# Substitutions in an antibody Fv against a Mesorhizobium DUF1127 protein

The target was a DUF1127 domain-containing protein from Mesorhizobium sp.

Target sequence (residues cited without a prefix): MSAAQRAKHLDERGLRLAISVIELWISISASRLGYWRDLGMSDEKIRIRLGLLHTDHHTMVDTYERRFGELPRRPLGSVVTSGAF

Starting Fv (heavy chain H: and light chain L:, each numbered sequentially): VH: DVQLQESGPSLVKPSQTLSLTCSVTGDSSSSNQWSWIRKFPGNRLEYMGYVLNPWLMFYNPSLKSRISITRDTSKNQYYLDLNSVTTEDTATYYCANRSGKYWGQGTLVTVSA VL: DIVLTQSPATLSVTPGNSVSLSCRASQSVGDSLHWYQQKSHESPRLLIKYASQSLSGIPSRFSGSGSGTDFTLSINSVETEDFGMYFCQQRYNQLRTFGGGTKLEIK

Here is the predicted structure of the unmutated complex.
């Protein structure tokens, strides 16, 4: 089931949460490039993964706006700051 | 209510960097993603790209080697830098939110020797 | 790039008459087709989102229809304040593109 098909079946709260999770994963993935390289991912594979996350984000936000209108403001400063990776 | 205002020089010389600021005031329910759009003479509109956070942005591929869109969260400001401009970059530049509900008034930038 | 072709380029109308503006996409964009109005010396104003969804504050005489590649903006009983440029925009992918515009002018 595509991201668009999954997004159509989420309620408003579920879709907001999915968008926030994708944004968190993009932030973690982009800020922790050394971590992914240490796991053996090539730079090309990391770029492809980030591209897929950006595509899913676009799809989810678009679906939210289609179904519910303006996406509510989200706290963008809430990123994991610990060195857990 | 949300208000956007573009600011920066109105005249830039060829080969220089065009730098613009979008200042955002007021509360917004969705003001986390901000775009730059330009309108050329002759009424052609071009989407330049957007920024959400330092790691989530998109640039028009036709501009990708020349464009940078960044933000300063503490100032609620968003920036456009376009390198190595030519007279073909003469346009009215707008900032807007993702939904297109809020736009700045636009600023005309002329690239001329 | 997804190319949007708007027709006609110029549309002359007497106030009170109704008009339709066309936007054709080079590939399917589903319903992710949006309409803007732009008057001289003003910023674009979003009129219709997702092909046919109305927006608060936009007169009900504006309506949209279509899906896939063929889209129409209809203005029922044009008023003098409606003259200006009209642009379609697709948001199907991250690279948003605009049509070339239709100028609506007084006949």
């Amino acid at each position: 089931m595509s991201a668009a098909q999954r997004a159509k079946h989420l309620d408003e709260r579920g879709l907001r949460l999915a968008i926030s999770v994708i944004e968190l994963w993009i932030s973690i993935s982009a800020s922790r490039l050394g971590y992914w390289r240490d796991l053996g991912m090539s730079d090309e594979k990391i770029r492809i993964r980030l591209g897929l996350l950006h595509t899913d984000h676009h799809t989810m936000v678009d679906t939210y706006e289609r179904r519910f209108g303006e996406l509510p403001r989200r706290p963008l400063g809430s990123v994991v700051t610990s060195g857990a990776f | 209510d949300v208000q956007l205002q573009e600011s920066g020089p109105s005249l830039v010389k060829p080969s220089q960097t065009l730098s613009l600021t979008c200042s955002v005031t007021g509360d917004s329910s969705s003001s986390n993603q901000w775009s730059w759009i330009r309108k050329f003479p002759g009424n052609r509109l071009e989407y330049m790209g957007y920024v959400l956070n330092p790691w989530l942005m998109f640039y028009n591929p036709s501009l990708k080697s020349r464009i940078s869109i960044t933000r300063d969260t503490s100032k609620n400001q968003y920036y456009l830098d376009l390198n190595s401009v030519t007279t073909e970059d003469t346009a009215t530049y707008y900032c807007a939110n993702r939904s297109g509900k809020y736009w700045g008034q636009g600023t005309l930038v002329t690239v001329s020797a | 790039d997804i190319v949007l072709t708007q027709s006609p380029a110029t549309l002359s109308v007497t106030p009170g008459n109704s008009v339709s503006l066309s936007c054709r996409a080079s590939q399917s964009v589903g319903d992710s087709l949006h309409w803007y109005q732009q008057k001289s010396h003003e910023s674009p104003r979003l009129l219709i989102k997702y092909a046919s969804q109305s927006l608060s504050g936009i007169p009900s005489r504006f309506s949209g229809s279509g899906s896939g590649t063929d889209f129409t903006l209809s203005i029922n009983s044009v008023e003098t304040e409606d003259f200006g440029m009209y642009f379609c925009q697709q948001r199907y992918n991250q690279l948003r593109t605009f049509g070339g515009g239709t100028k609506l002018e007084i006949k």

Every structure and every effect on binding described here came from computation, not experiment.

## Mutant 1

Introducing H:Trp55Tyr/L:Asn93Glu/L:Gln94Leu into the starting Fv raised its predicted affinity. In CDR-H2, tyrosine covered Ser27, Ala30 and Ser31 as tryptophan had. In CDR-L3, leucine replaced glutamine against His58, offering the ring a nonpolar surface, while L:Glu93 stayed peripheral. H:Arg98 gained a hydrogen bond to His58 and L:Arg91 a salt bridge to Glu65, so the benefit may have been indirect. No substitution could be credited alone, and this mutant became the parent sequence.

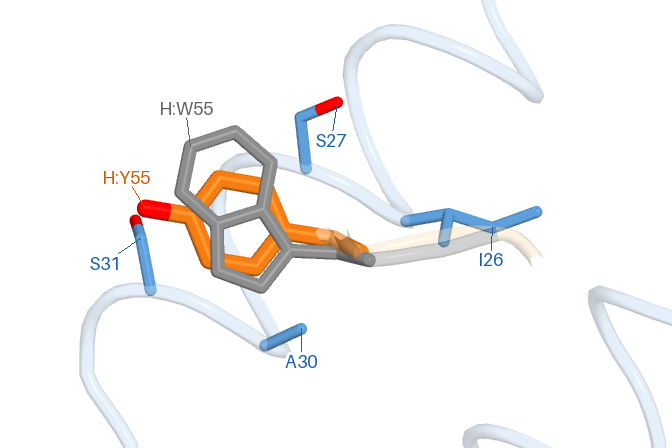
H:Trp55Tyr beside Ser27, Ala30 and Ser31, with the old side chain gray, the new one orange and target residues blue. Throughout, dashed lines are the polar contacts of just the one model drawn; the text counts only contacts that most of the models share.

## Mutant 2

H:Ser31Glu yielded a binder predicted to grip the target less firmly than the parent sequence. This CDR-H1 serine had grazed Pro72 and Arg74, whereas glutamate only brushed Leu71. H:Asn97 and H:Ser99 lost their hydrogen bonds to Glu70, and H:Asp27 its salt bridge to Arg73. A longer, unpaired acid may have unsettled the fit against this target loop.

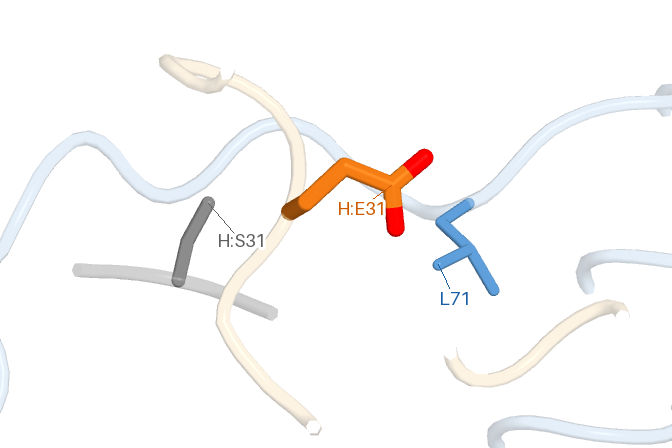
H:Ser31Glu near Leu71, with the old binder superimposed on the new pose.

## Mutant 3

H:Tyr55Gln/L:Tyr50Leu/L:Arg91Leu was predicted to render the binder far less potent at binding than the parent sequence. The mutant could not be placed reliably on the target, so only the old contacts offered clues. H:Tyr55 had covered the Ser27 patch, L:Tyr50 in CDR-L2 had hydrogen-bonded to Asp62 and Glu65, and L:Arg91 in CDR-L3 had formed salt bridges with both acids. Leucine could supply neither a ring nor a charge, a plausible cause of the loss.

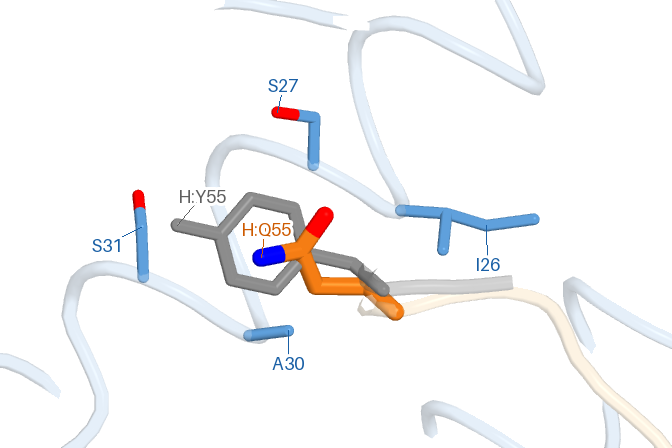
H:Tyr55Gln with Ile26, Ser27, Ala30 and Ser31.

## Mutant 4

Introducing H:Asn32His/H:Phe58Ile/H:Ser99Gln sharply lowered the computed affinity. Histidine in CDR-H1 leaned on Arg73, which asparagine had only skimmed, and isoleucine in CDR-H2 just reached His54. In CDR-H3, glutamine traded serine's hydrogen bond to Glu70 for packing against Glu65 and Glu70. L:Tyr50 also lost its bond to the Asp62 backbone. These modest changes did not explain so large a drop.

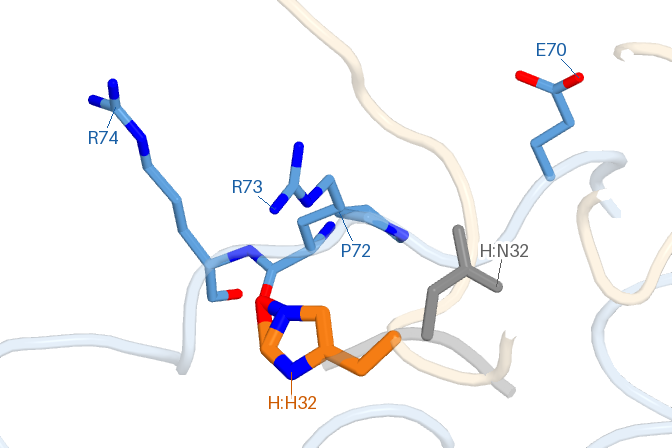
H:Asn32His with Glu70, Pro72, Arg73 and Arg74.

## Mutant 5

L:Leu94Tyr gave a weaker modelled grip than the parent sequence. Tyrosine still lay against His58 and added hydrogen bonds to Thr55 and the His54 backbone. However, L:Arg91 lost its backbone bond to His58, L:Asp31 its packing against Arg66, and H:Asp27 its salt bridge to Arg73. Accommodating the larger ring apparently cost more elsewhere than the new bonds returned.

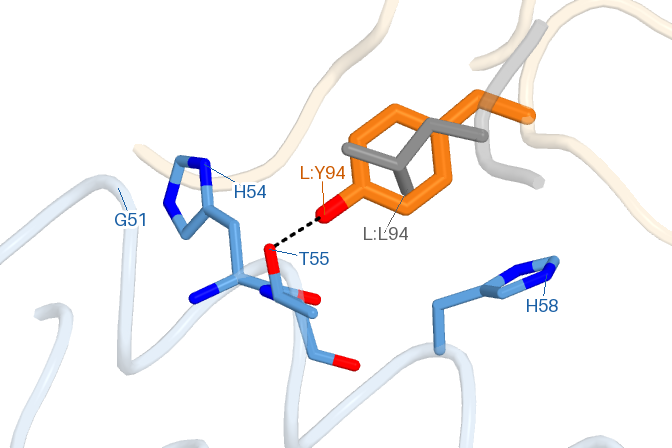
L:Leu94Tyr with His54, Thr55 and His58.

## Mutant 6

H:Ser29Val/H:Met57Ile/L:Glu93Thr left predicted binding potency about equal, and the parent sequence was retained. Neither serine nor valine at H:29 in CDR-H1 held a steady contact, while H:57 in CDR-H2 and L:93 stayed at the fringes of His54 and His58, respectively. Among other exchanges, H:Arg98 lost its salt bridge to Glu65 but gained packing against Leu71, so gains and losses may have cancelled.

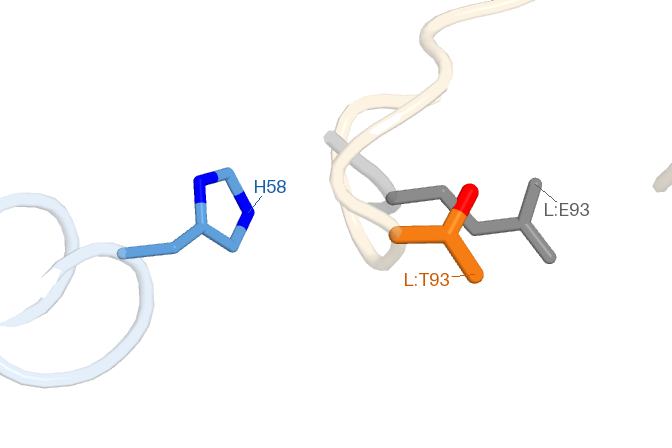
L:Glu93Thr beside His58.

## Mutant 7

Introducing H:Tyr55Gln/H:Met57Val/L:Tyr92Ala kept the predicted affinity roughly level, and the substitutions were not adopted. Glutamine reduced tyrosine's packing to glancing contacts with Ser27 and Ala30. H:57 and L:92, in CDR-L3, were marginal before and after. The ring at H:55 thus seemed dispensable, pointing to the light-chain substitutions as the likelier problem in mutant 3.

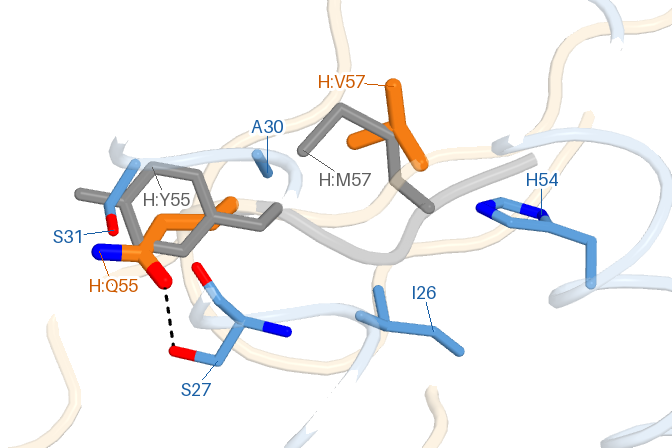
H:Tyr55Gln/H:Met57Val with Ser27, Ala30, Ser31 and His54.

## Mutant 8

H:Ser28His yielded a binder expected to hold the target about as firmly as the parent sequence, which stayed in place. Both side chains at this CDR-H1 position merely brushed Arg73. The salt bridge from H:Asp27 to Arg73 disappeared without evident cost, suggesting that its loss alone did not account for mutants 2 and 5.

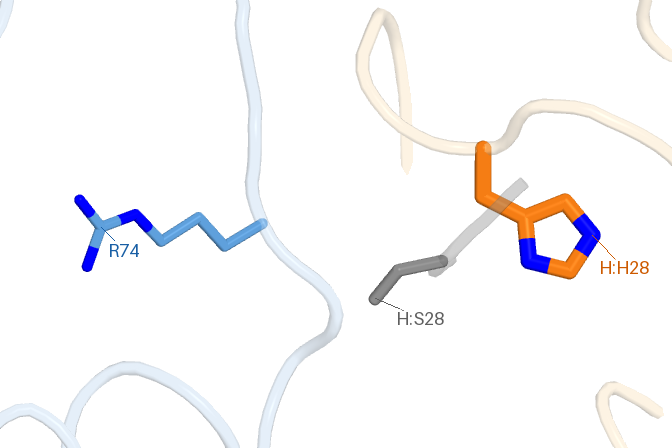
H:Ser28His shown with Arg74.

## Mutant 9

H:Arg98Tyr made the Fv a less potent binder in the prediction. From CDR-H3, arginine had hydrogen-bonded to the side chain and backbone of His58, rested on Val61 and paired with Glu65. Tyrosine kept Val61 and the side-chain bond but lost the backbone bond and Glu65. Since mutant 6 had tolerated losing the salt bridge, arginine's value probably lay in its combination of reach, charge and hydrogen-bond donors.

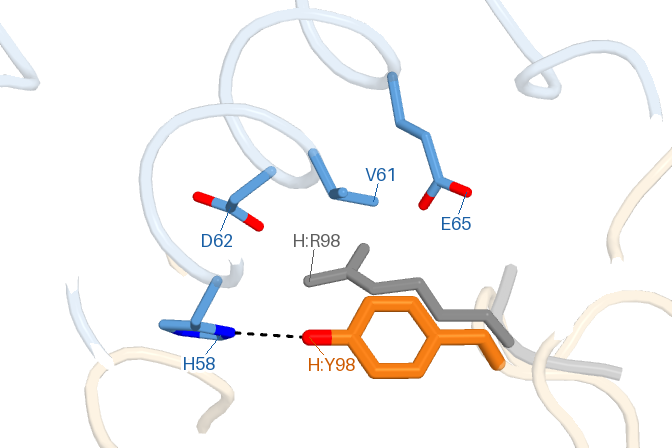
H:Arg98Tyr with His58, Val61, Asp62 and Glu65.

## Mutant 10

Introducing H:Leu56Gly raised the computed affinity. This CDR-H2 leucine had sat against Ile26, His54 and His57, and glycine kept little of that contact. The binder shifted, however: H:Leu52 moved from Glu23 onto Ile26 and His57, and H:Asn32 gained a hydrogen bond to Glu23. Removing the side chain may have allowed a better seating, with another leucine taking over the patch. This mutant became the parent sequence.

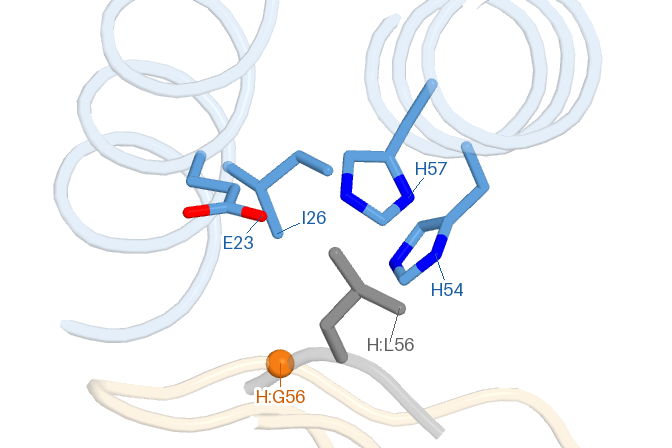
H:Leu56Gly with Glu23, Ile26, His54 and His57.

## Mutant 11

H:Ser30Tyr/H:Ser99Ala/L:Leu94Ile loosened the predicted grip relative to the new parent sequence. In CDR-H1, tyrosine only skimmed Leu71, Pro72 and Arg73, where serine had fitted against Arg73. Alanine at H:99 contacted Glu70 instead of Leu71, while isoleucine kept leucine's partners, His54, Thr55 and His58. Salt bridges from H:Arg98 to Asp62 and from framework L:Lys49 to Glu65 were lost, which may have mattered, though no single substitution could be blamed.

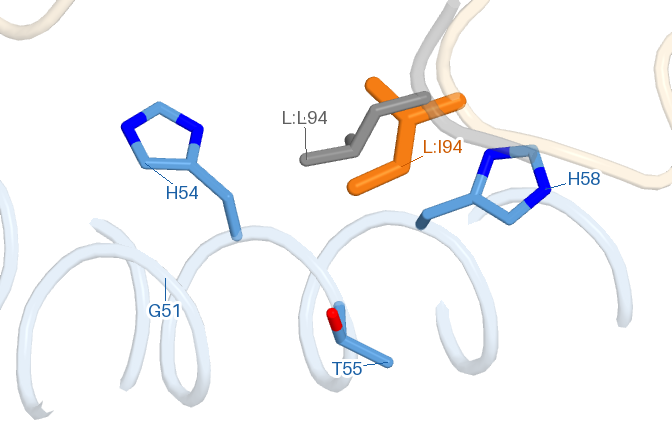
L:Leu94Ile with His54, Thr55 and His58.

## Mutant 12

H:Met57Ser/L:Tyr50Phe/L:Tyr92Lys was predicted to render the binder more potent at binding. Phenylalanine gave up the hydrogen bonds to Asp62 and Glu65 but still lay across both acids and Arg66, suggesting that the ring mattered more than its hydroxyl. H:Ser57 preserved a backbone bond to His54, and L:Lys92 stayed peripheral to His58. Elsewhere, H:Ser29 gained a hydrogen bond to Arg73 and H:Asn32 one to Arg74. All three substitutions entered the parent sequence, their separate contributions unresolved.

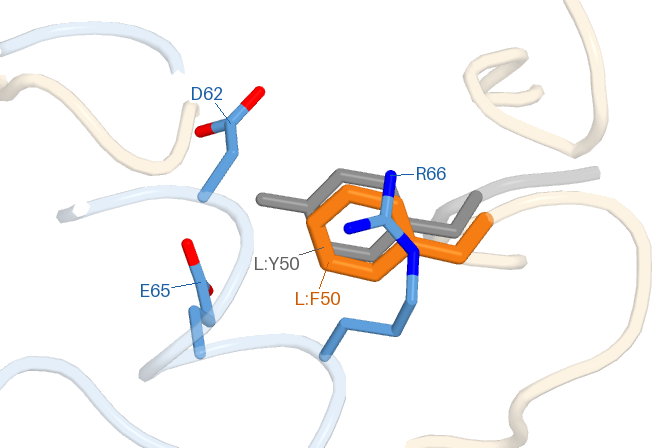
L:Tyr50Phe with Asp62, Glu65 and Arg66.

## Mutant 13

Introducing H:Tyr55Ile/L:Phe50Val/L:Arg91Glu greatly lowered the modelled affinity. Isoleucine kept Ser27 and exchanged Ser31 for Thr81. Valine retained only a faint contact with Arg66 in place of the ring's broad packing. Glutamate at L:91 put a negative charge beside Asp62, where arginine had formed a salt bridge, and H:Arg98 lost its own bridge to that acid. Repulsion and lost packing probably both contributed.

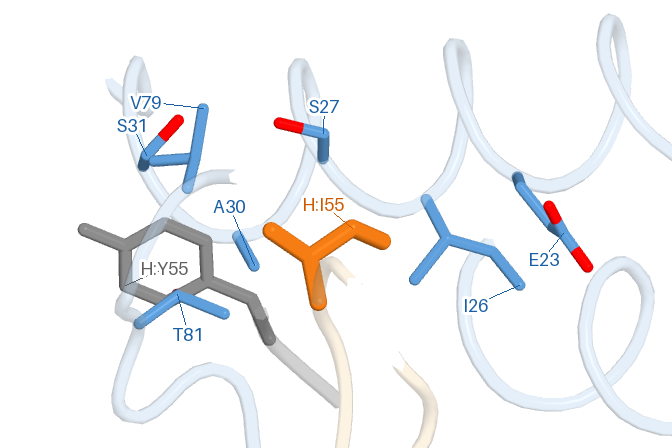
H:Tyr55Ile with Ser27, Ala30, Ser31 and Thr81.

## Mutant 14

H:Ser29Val/H:Arg98Tyr/L:Phe50Tyr yielded a binder computed to grip less firmly than the parent sequence. H:Ser29, idle when mutant 6 was made, had since bonded to Arg73 and the Arg74 backbone, and valine lost both contacts. H:Tyr98 kept the packing against Val61 and Leu71 but lacked the Asp62 salt bridge and the bond to the His58 backbone, echoing mutant 9. H:Asn32 also released Glu23 and Arg74. The restored bonds from L:Tyr50 to Asp62 and Glu65 apparently did not compensate.

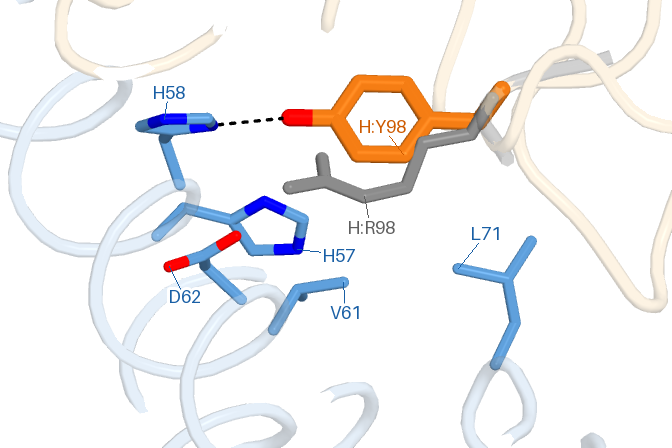
H:Arg98Tyr with His58, Val61, Asp62 and Leu71.

## Mutant 15

H:Asn32Phe/H:Leu52Val/H:Arg98Pro left the binder far less potent in predicted binding. Phenylalanine found packing against His57, Val61, Leu71 and Pro72 but surrendered asparagine's bonds to Glu23 and Arg74. The shorter valine lost Ile26 and scarcely reached His57. Of arginine's many partners, proline kept only Leu71. New nonpolar contact seemed a poor exchange for these combined losses.

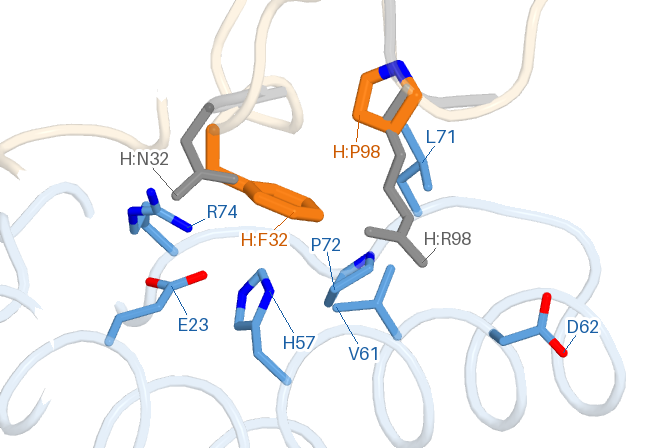
H:Asn32Phe/H:Arg98Pro with Glu23, His57, Val61, Asp62, Leu71 and Arg74.

## Mutant 16

Introducing H:Ser57Thr/L:Phe50Tyr/L:Leu94Gln steeply lowered the predicted affinity. Threonine lost the backbone bond to His54. Tyrosine bonded to Asp62 but no longer covered Glu65, and glutamine placed a polar amide where leucine had met His54 and His58. H:Ser29 and H:Asn32 lost their hydrogen bonds to the Arg73–Arg74 segment, which may have outweighed new CDR-H3 bonds to Glu65 and Glu70. The contacts did not single out one cause.

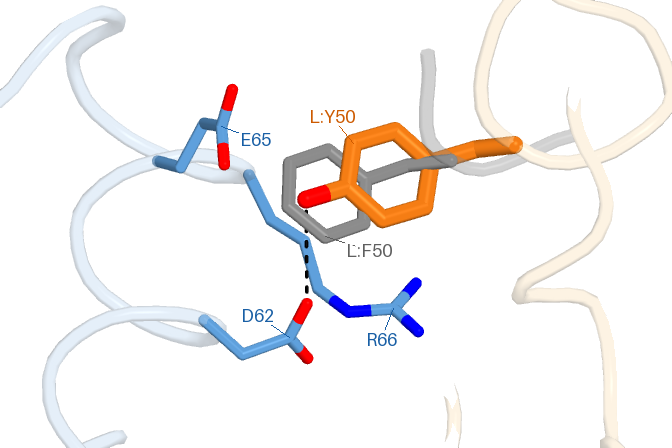
L:Phe50Tyr with Asp62, Glu65 and Arg66.

## The resulting design

Mutant 12 was the best overall, with a confidently modelled interface and predicted binding far stronger than that of the starting Fv. It carried H:Trp55Tyr/H:Leu56Gly/H:Met57Ser and L:Tyr50Phe/L:Tyr92Lys/L:Asn93Glu/L:Gln94Leu.

Final sequence: VH: DVQLQESGPSLVKPSQTLSLTCSVTGDSSSSNQWSWIRKFPGNRLEYMGYVLNPYGSFYNPSLKSRISITRDTSKNQYYLDLNSVTTEDTATYYCANRSGKYWGQGTLVTVSA VL: DIVLTQSPATLSVTPGNSVSLSCRASQSVGDSLHWYQQKSHESPRLLIKFASQSLSGIPSRFSGSGSGTDFTLSINSVETEDFGMYFCQQRKELLRTFGGGTKLEIK

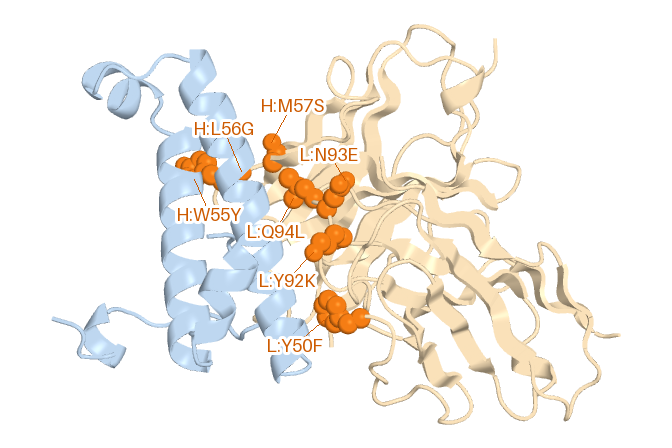
The final complex, with the target pale blue, the binder pale orange and side chains that differ from the start as orange spheres.

## What the predictions favored

Along the helix bearing His58, Asp62 and Glu65, the predictions favored arginines at H:98 and L:91 and an aromatic ring at L:50. Phenylalanine served there in the best design, although it was never compared with tyrosine in isolation. Leucine at L:94 suited His54 and His58. L:Lys49 and L:Asp31, never varied, paired with Glu65 and Arg66.

Near Ile26 and His57, they favored glycine at H:56, with H:Leu52 supplying the packing. Small polar residues at H:29, H:32 and H:99 engaged the loop from Leu71 to Arg74. H:28, H:55, L:92 and L:93 appeared more permissive.

They disfavored acids at H:31 or beside Asp62, tyrosine at L:94, and every mutant that replaced H:Arg98 or H:Asn32 or removed the L:50 ring. Extra local contacts were generally a poor trade when they came at the expense of the surrounding hydrogen bonds and salt bridges.